# Side-chain changes in a minibinder against an acyl-CoA thioester hydrolase

The target was an acyl-CoA thioester hydrolase from Gammaproteobacteria.

Target sequence: MKSFPLKPRFSETDAMGHINNTSIAVWFETARLEFLTDVFIDKGDGQPNWFMASQTIDYLSENLFGIEVRMDLSVIHIGNTSFKVGCKMYQNDKQTVRASAVLVHVDLATKKPTPIHDRMRAILEQELDADWL

Starting minibinder sequence: SDPATVRRIEAQFRSLRRLVAEARRGGFSAAAKRRLYVAMHAIGMSIERAYIDLGLLPQRDAARFYRELVRIAEENGLKMDEAIAAGQMVENQ

This is the structural model for those sequences.
């Protein structure tokens, strides 16, 4: 698991005075990029290329401007050519968001799905949380 | 918290409350609402700048000030996204 802090911006506020759902999706995208960078940095193989095939975002309670968000990311499933990343977001230790995304390993030259090989699989397994739900 | 920062934000709230009182007497005309939204945006940006950009305001005070802004908006039928839009127009002039 890796954790990332974020301070909501006032411009991310909706008409109701809460953080809009579109901004939360952007937060999740930024967090996935930071997570993959941190997972694969200094592994000697460079960064794999990932394509996001799908995501699910559950809005469990409102997020507010003026309160820091903690985003906790883990690997929650590893398939043949893809893996699933989970994200839980918190304000004041109360969970506000539960999200997941399917990321497909892509060969940059062919632009096609390619297997998650043994070394890459082992790296992802270090971040695996089988009890995430 | 930086005392000057807190006093500035508190002064902005006092100004907003005066504008609300004027708008209530005048029936919330379009011009009165525009002035309210500009003032609300200025407060939101003051909180953001002090809390995020300058580190002069701790989270507890930023959250407290923002809750007060939301409370004023709700009590008067004002929308926070309208405040953001109004501030963007002023910034582009």

All structures here were predicted, and every binding outcome was inferred from them rather than measured.

## 1. Y51W

Y51, on binder helix 2, lay against the target's K7 and G66. In the Y51W mutant, predicted recognition of the target was far better. Tryptophan kept both contacts and added the target's P8, F65, I67 and E68, so its larger ring probably bridged the two loop segments more fully. This mutant became the current lead.

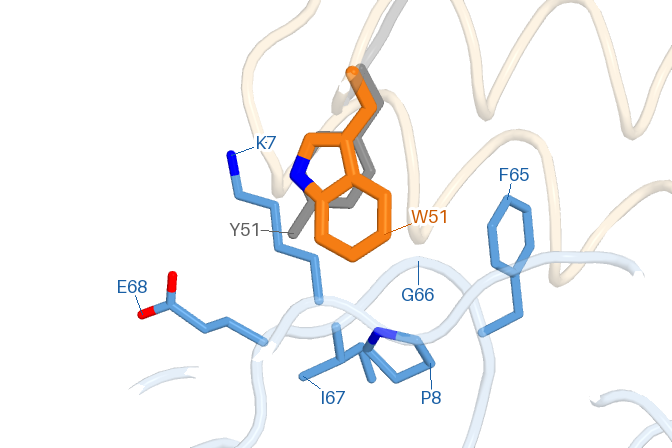
Y51W beside target K7, P8 and F65 through E68, with the old side chain gray, the new one orange and target residues blue. Throughout, dashed lines are the polar contacts of just the one model drawn; a bond that most other predictions lack is treated as absent in the text.

## 2. I52D+Q59Y

Binder I52 touched the target's K7 and R9. Q59, on helix 3, met target I67 and hydrogen-bonded to N92 and the E68 backbone. By the model's reckoning, the mutant was a far weaker binder than the current lead. It could not be placed reliably on the target. Lost nonpolar contact at 52 or disrupted hydrogen bonds at 59 could have been responsible.

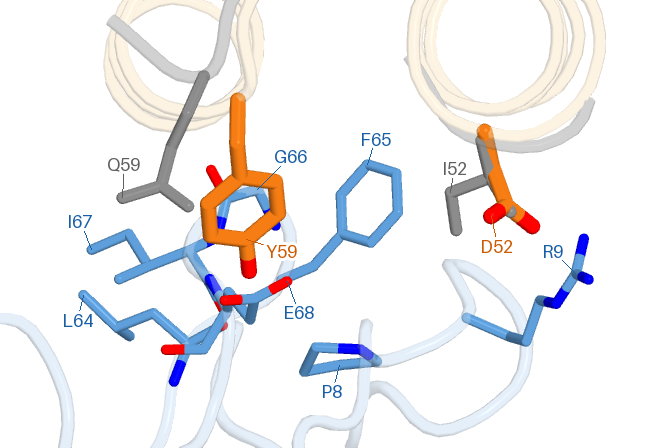
I52D+Q59Y overlaid on the earlier pose, with target P8, R9 and L64 through E68.

## 3. Y66I

On binder helix 3, Y66 rested against the target's F10 and F65 and hydrogen-bonded to the G17 backbone. When modeled, Y66I appeared to impair binding. Isoleucine still reached both phenylalanines but lacked the hydrogen bond, suggesting that tyrosine's hydroxyl mattered. A new contact between binder M80 and target G17 did not compensate.

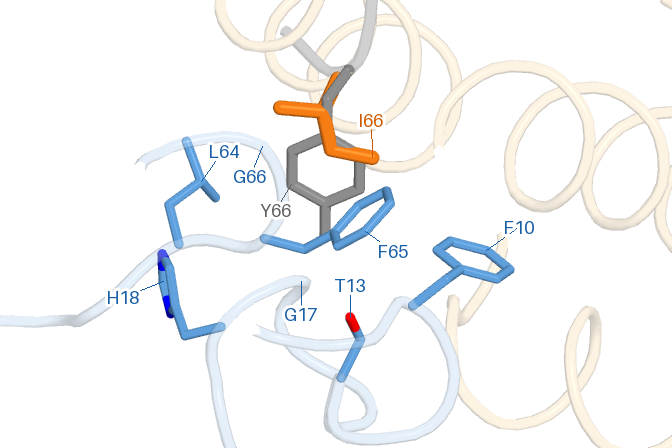
Y66I among target residues including F10, G17 and F65.

## 4. I52R

I52, on binder helix 2, lay alongside the target's K7 and R9. Predicted affinity improved with I52R. Arginine kept both contacts and hydrogen-bonded to the K7 backbone. Binder W51 also gained a backbone hydrogen bond to K7, and binder H41 met target F10. These gains apparently outweighed placing a positive charge near target R9 and losing binder D53's salt bridge to it. The current lead became Y51W+I52R.

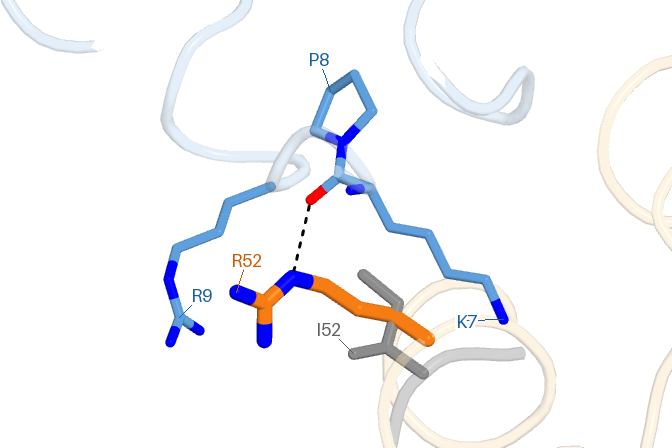
I52R next to target K7, P8 and R9.

## 5. R52I+M80I

Binder R52 hydrogen-bonded to the target's K7 backbone, while M80, on helix 4, touched target F10 and T13. In the prediction, this mutant seemed to bind less strongly than the current lead. I80 kept methionine's partners and binder D53 regained its salt bridge, but R52's hydrogen bond disappeared. Binder H41 and K79 also lost target F10 and A15, respectively. Undoing I52R could explain the decline, leaving the effect of M80I uncertain.

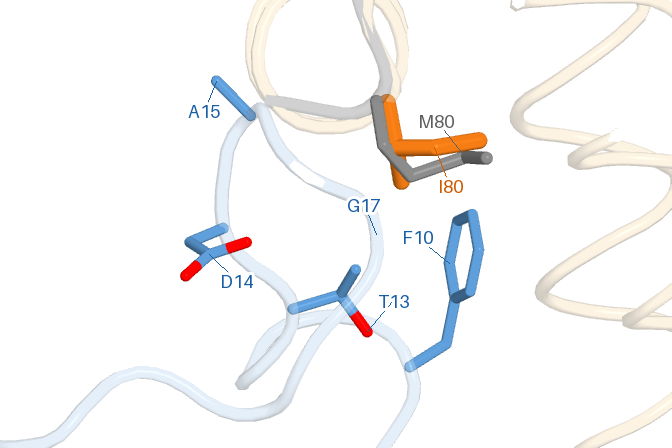
M80I with target F10, T13, D14, A15 and G17.

## 6. E74K

E74, on binder helix 3, had no consistent contact with the target. With E74K, predicted recognition was essentially intact. Lysine only grazed target M16, so the position was probably too peripheral for a charge reversal to matter. The change was not carried forward.

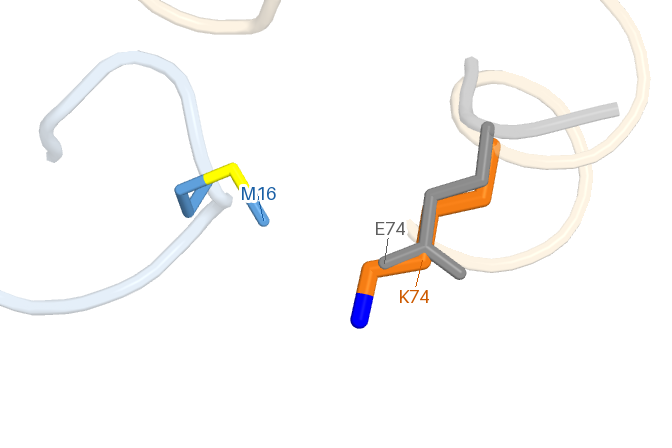
E74K near target M16.

## 7. R52I+D81P

Binder R52 contacted the target's K7 and R9, and D81, on helix 4, rested on target A15. The model rated this mutant a far weaker binder than the current lead. No dependable bound arrangement emerged. The reversion was already unfavorable, and proline, which restricts the backbone and lacks an amide hydrogen, may also have disturbed helix 4.

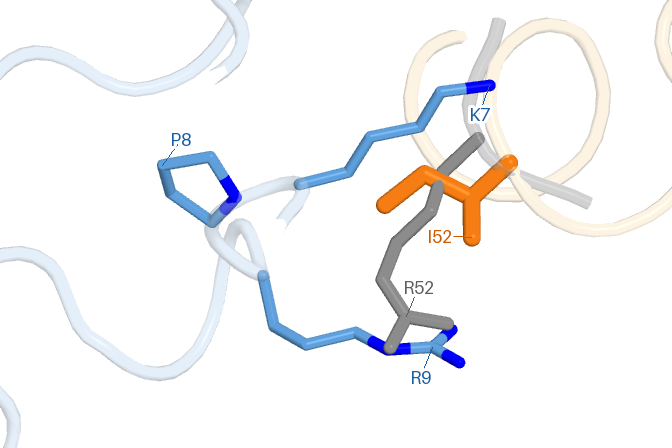
R52I beside target K7, P8 and R9.

## 8. D81P+I84V

On binder helix 4, D81 touched target A15, and I84 touched target F10, S11 and T13. Modeled together, the changes appeared to impair binding severely. P81 only brushed target F10 and T13, and V84 had no steady partner. Binder L69 and M80 lost F10, although E48 gained it. Proline may have shifted the helix, or valine may have been too short, but their effects could not be separated.

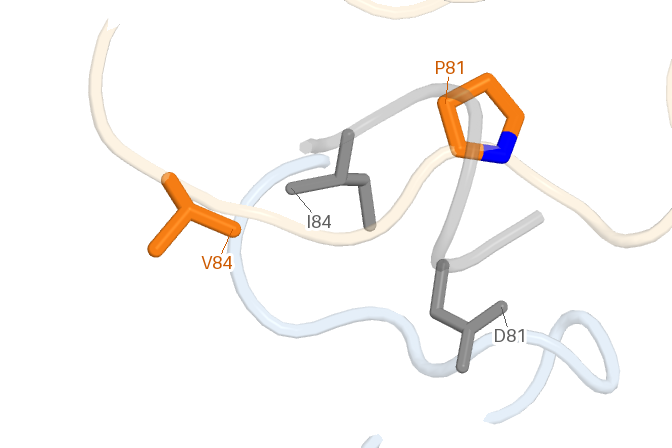
D81P+I84V with the old binder overlaid on the new pose and no target residue near enough to draw.

## 9. D81F

Binder D81, which lay against target A15, was next changed alone. Predicted affinity was compromised by D81F. Phenylalanine still touched A15, but binder K79 no longer did. The ring found no additional partner, suggesting that this spot offered little reward for hydrophobic bulk.

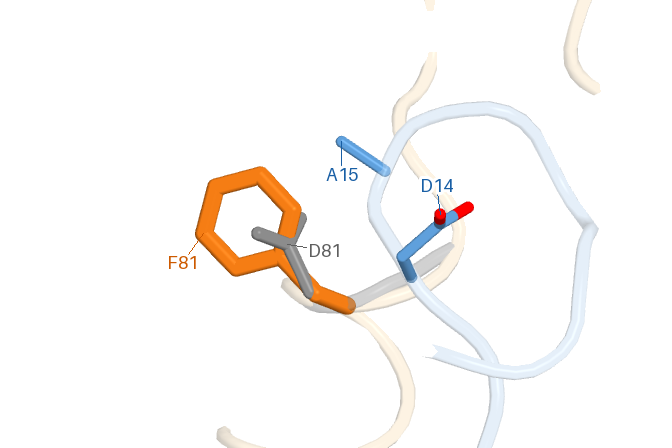
D81F next to target D14 and A15.

## 10. W51E

Binder W51 spanned the target's K7, P8, F65, G66 and I67. As computed, the W51E mutant seemed to bind far less strongly than the current lead. Its position on the target was uncertain. A smaller, charged glutamate presumably could not cover the surface that tryptophan, and to a lesser extent tyrosine, had covered.

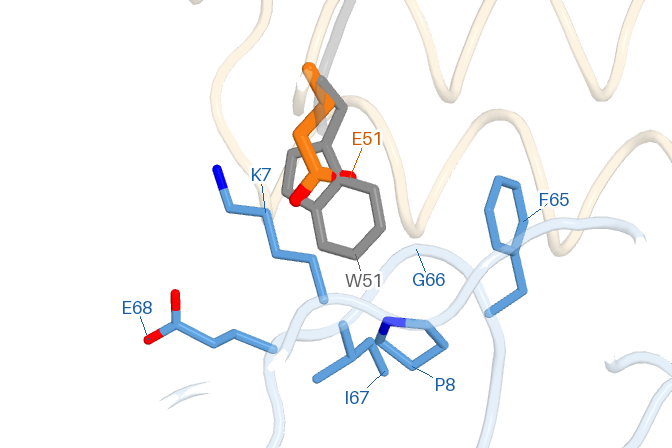
W51E overlaid on the earlier pose, with target K7, P8 and F65 through E68.

## 11. M40R

M40, on binder helix 2, made only glancing contact with target F10. In the M40R mutant, predicted recognition was far poorer. Arginine also scarcely reached F10, while binder I84 lost target F10 and S11. The charge may have unsettled the binder's own helix packing, since the direct contacts at 40 did not explain so large an effect.

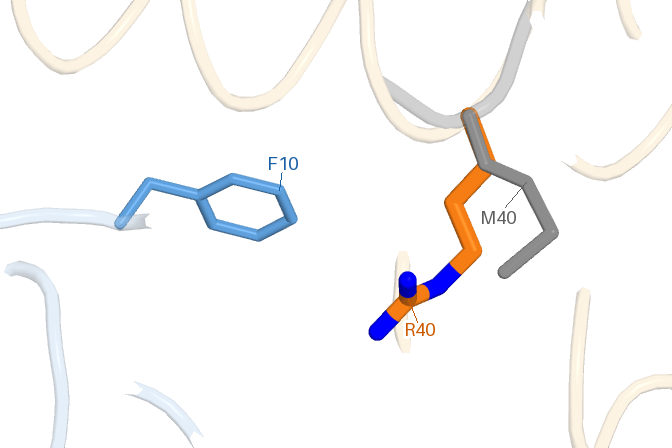
M40R near target F10.

## 12. R52P

Binder R52 lay along the target's K7 and R9 and hydrogen-bonded to the K7 backbone. By the model's estimate, R52P was a much weaker binder than the current lead. Proline touched only K7. The hydrogen bonds from binder positions 51 and 52 vanished, as did H41's contact with target F10, although D53's salt bridge returned. Beyond removing arginine's reach, proline probably strained helix 2.

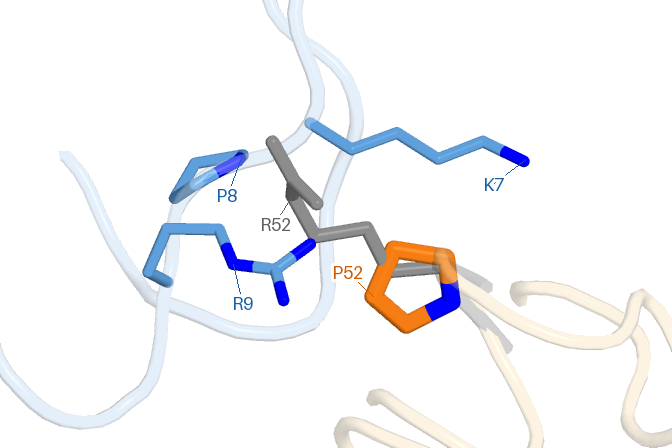
R52P with target K7, P8 and R9.

## 13. H41Y+M89E

H41, on binder helix 2, touched target F10, whereas M89, on helix 4, had no steady target contact. In the model, the pair appeared to enhance binding. Y41 still met F10, and E89 remained without a target partner. Tyrosine may have fitted that aromatic neighbor better, or glutamate may have suited the binder's surface, but the contacts did not single out either. Both changes joined the current lead.

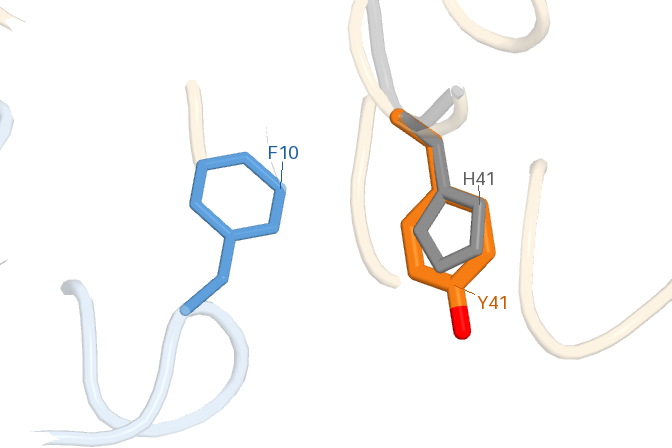
H41Y beside target F10.

## 14. E48W

E48, on binder helix 2, lay against the target's R9 and F65, forming a salt bridge with R9 and a hydrogen bond to the F10 backbone. Predicted affinity fell sharply with E48W. Tryptophan still touched R9 and F65 but made neither polar interaction. Binder R52 also lost its contact with R9 and its bond to the target's K7 backbone. Bulk apparently could not replace a well-placed carboxylate.

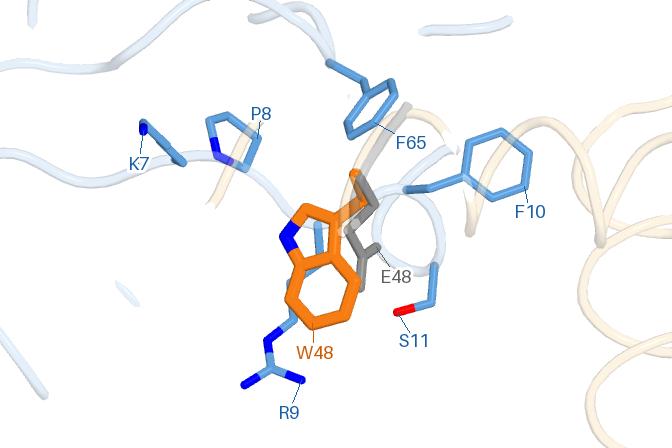
E48W among target K7 through S11 and F65.

## 15. Q59L

Binder Q59 touched target I67 and hydrogen-bonded to the target's N92 and E68 backbone. The Q59L mutant seemed, in the model, to bind much less strongly than the current lead. Leucine preserved the I67 contact but neither hydrogen bond. Because the two side chains are similar in size, the result pointed to glutamine's amide as the important feature.

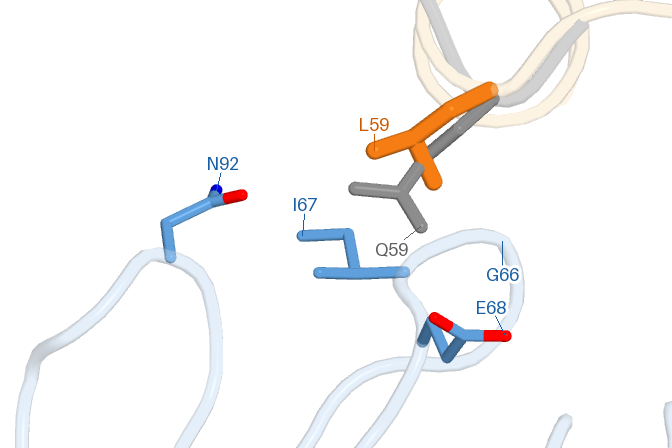
Q59L with target G66, I67, E68 and N92.

## 16. Y41G+E48D

Binder Y41 rested on target F10, and binder E48 paired with the charge of target R9. In the double mutant, predicted recognition was much poorer. Glycine hardly reached F10. D48 touched R9 and F10 and kept the backbone hydrogen bond, but lost the salt bridge and target F65. Binder Q59 lost its bond to target N92, and binder Y66 switched its bond from target G17 to T13. Either shortened residue could have driven this rearrangement.

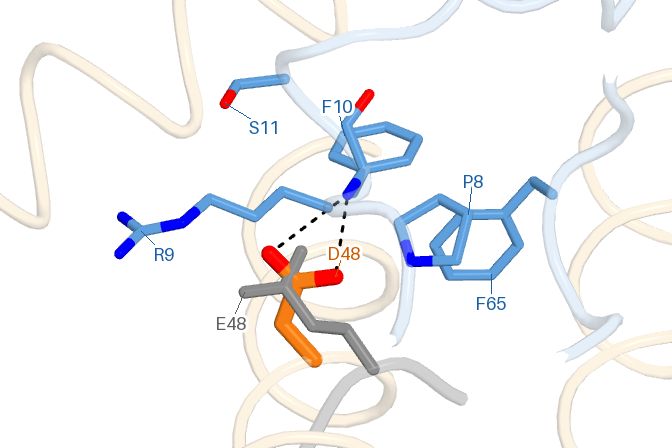
E48D beside target P8 through S11 and F65.

## 17. G44W

G44, on binder helix 2, sat just within reach of the target's F10 and F65. The model judged G44W a far weaker binder than the current lead. It gave no trustworthy placement from which to read contacts. Glycine probably let the helix approach the two rings closely, leaving no room for tryptophan.

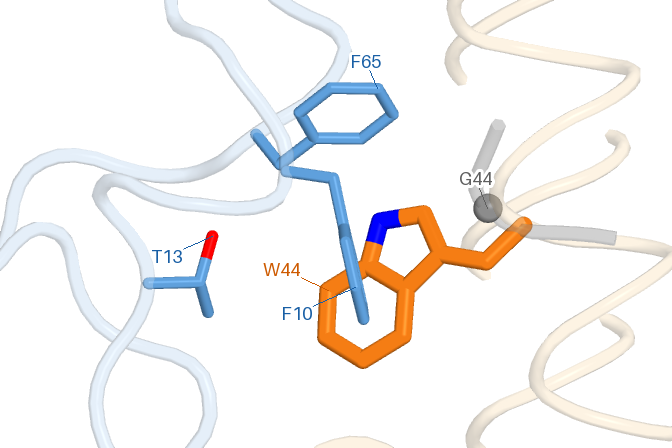
G44W with target F10, T13 and F65.

## 18. A62T

A62, on binder helix 3, lightly brushed target G66. Once modeled, A62T appeared to weaken binding. Threonine made fuller contact with G66, and binder W51 gained target E68, so the contacts alone did not explain the decline. The branched side chain may have crowded the target loop or suited the helix less well than alanine.

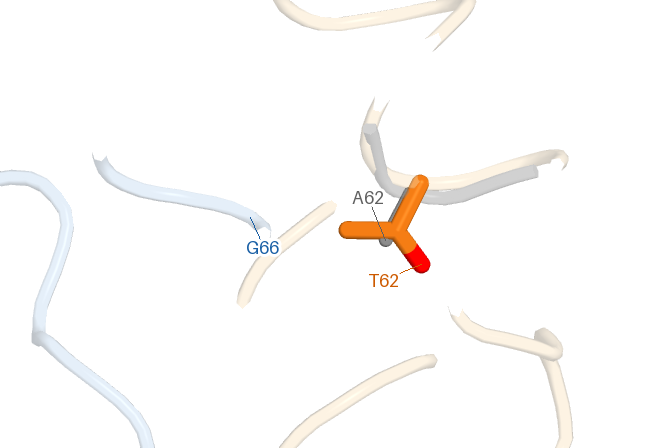
A62T next to target G66.

## 19. E48T

Binder E48 engaged the target's R9, F65 and F10 backbone. Predicted affinity was severely compromised by E48T. Threonine retained those partners, including the backbone hydrogen bond, but formed no salt bridge, and binder Q59 lost its bond to target N92. Tryptophan, aspartate and threonine all lost the bridge to R9, suggesting that position 48 needed both glutamate's charge and its length.

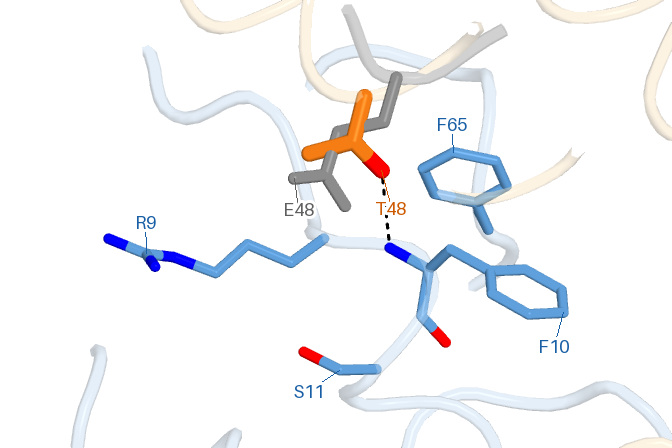
E48T with target R9, F10, S11 and F65.

## The best design and what the predictions favored

The best design was mutant 13, carrying H41Y+Y51W+I52R+M89E relative to the start. It was predicted to bind far better than the starting design, with a confidently modeled interface.

Final sequence: SDPATVRRIEAQFRSLRRLVAEARRGGFSAAAKRRLYVAMYAIGMSIERAWRDLGLLPQRDAARFYRELVRIAEENGLKMDEAIAAGQEVENQ

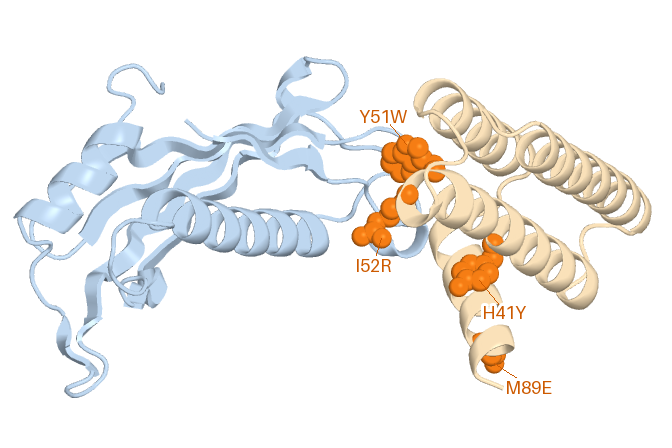
The whole final complex, with the target pale blue, the binder pale orange and side chains that differ from the start as orange spheres.

The predictions favored a binder that covered the target's F10 and F65 while making specific polar bonds to the surrounding loops. On binder helix 2, this meant a broad tryptophan at 51 spanning two target loop segments, arginine at 52 reaching the target's K7 backbone, and glutamate at 48 pairing with target R9. On helix 3, glutamine at 59 and tyrosine at 66 supplied hydrogen bonds that nonpolar replacements could not.

Binder Y41, M45, Y66, L69, M80 and I84 surrounded target F10 with aromatic and nonpolar side chains, while binder I47 helped cover target F65. Most of these were not tested individually, and Y41 was favored only as tested alongside E89.

The predictions argued against enlarging binder G44 or A62, placing arginine at 40 or glutamate at 51, and replacing D81 with phenylalanine. Every mutant with proline at 52 or 81 also fared far worse. Overall, they favored added bulk where it reached more target surface without crowding, with the salt bridge from 48 and the hydrogen bonds to the target backbone preserved.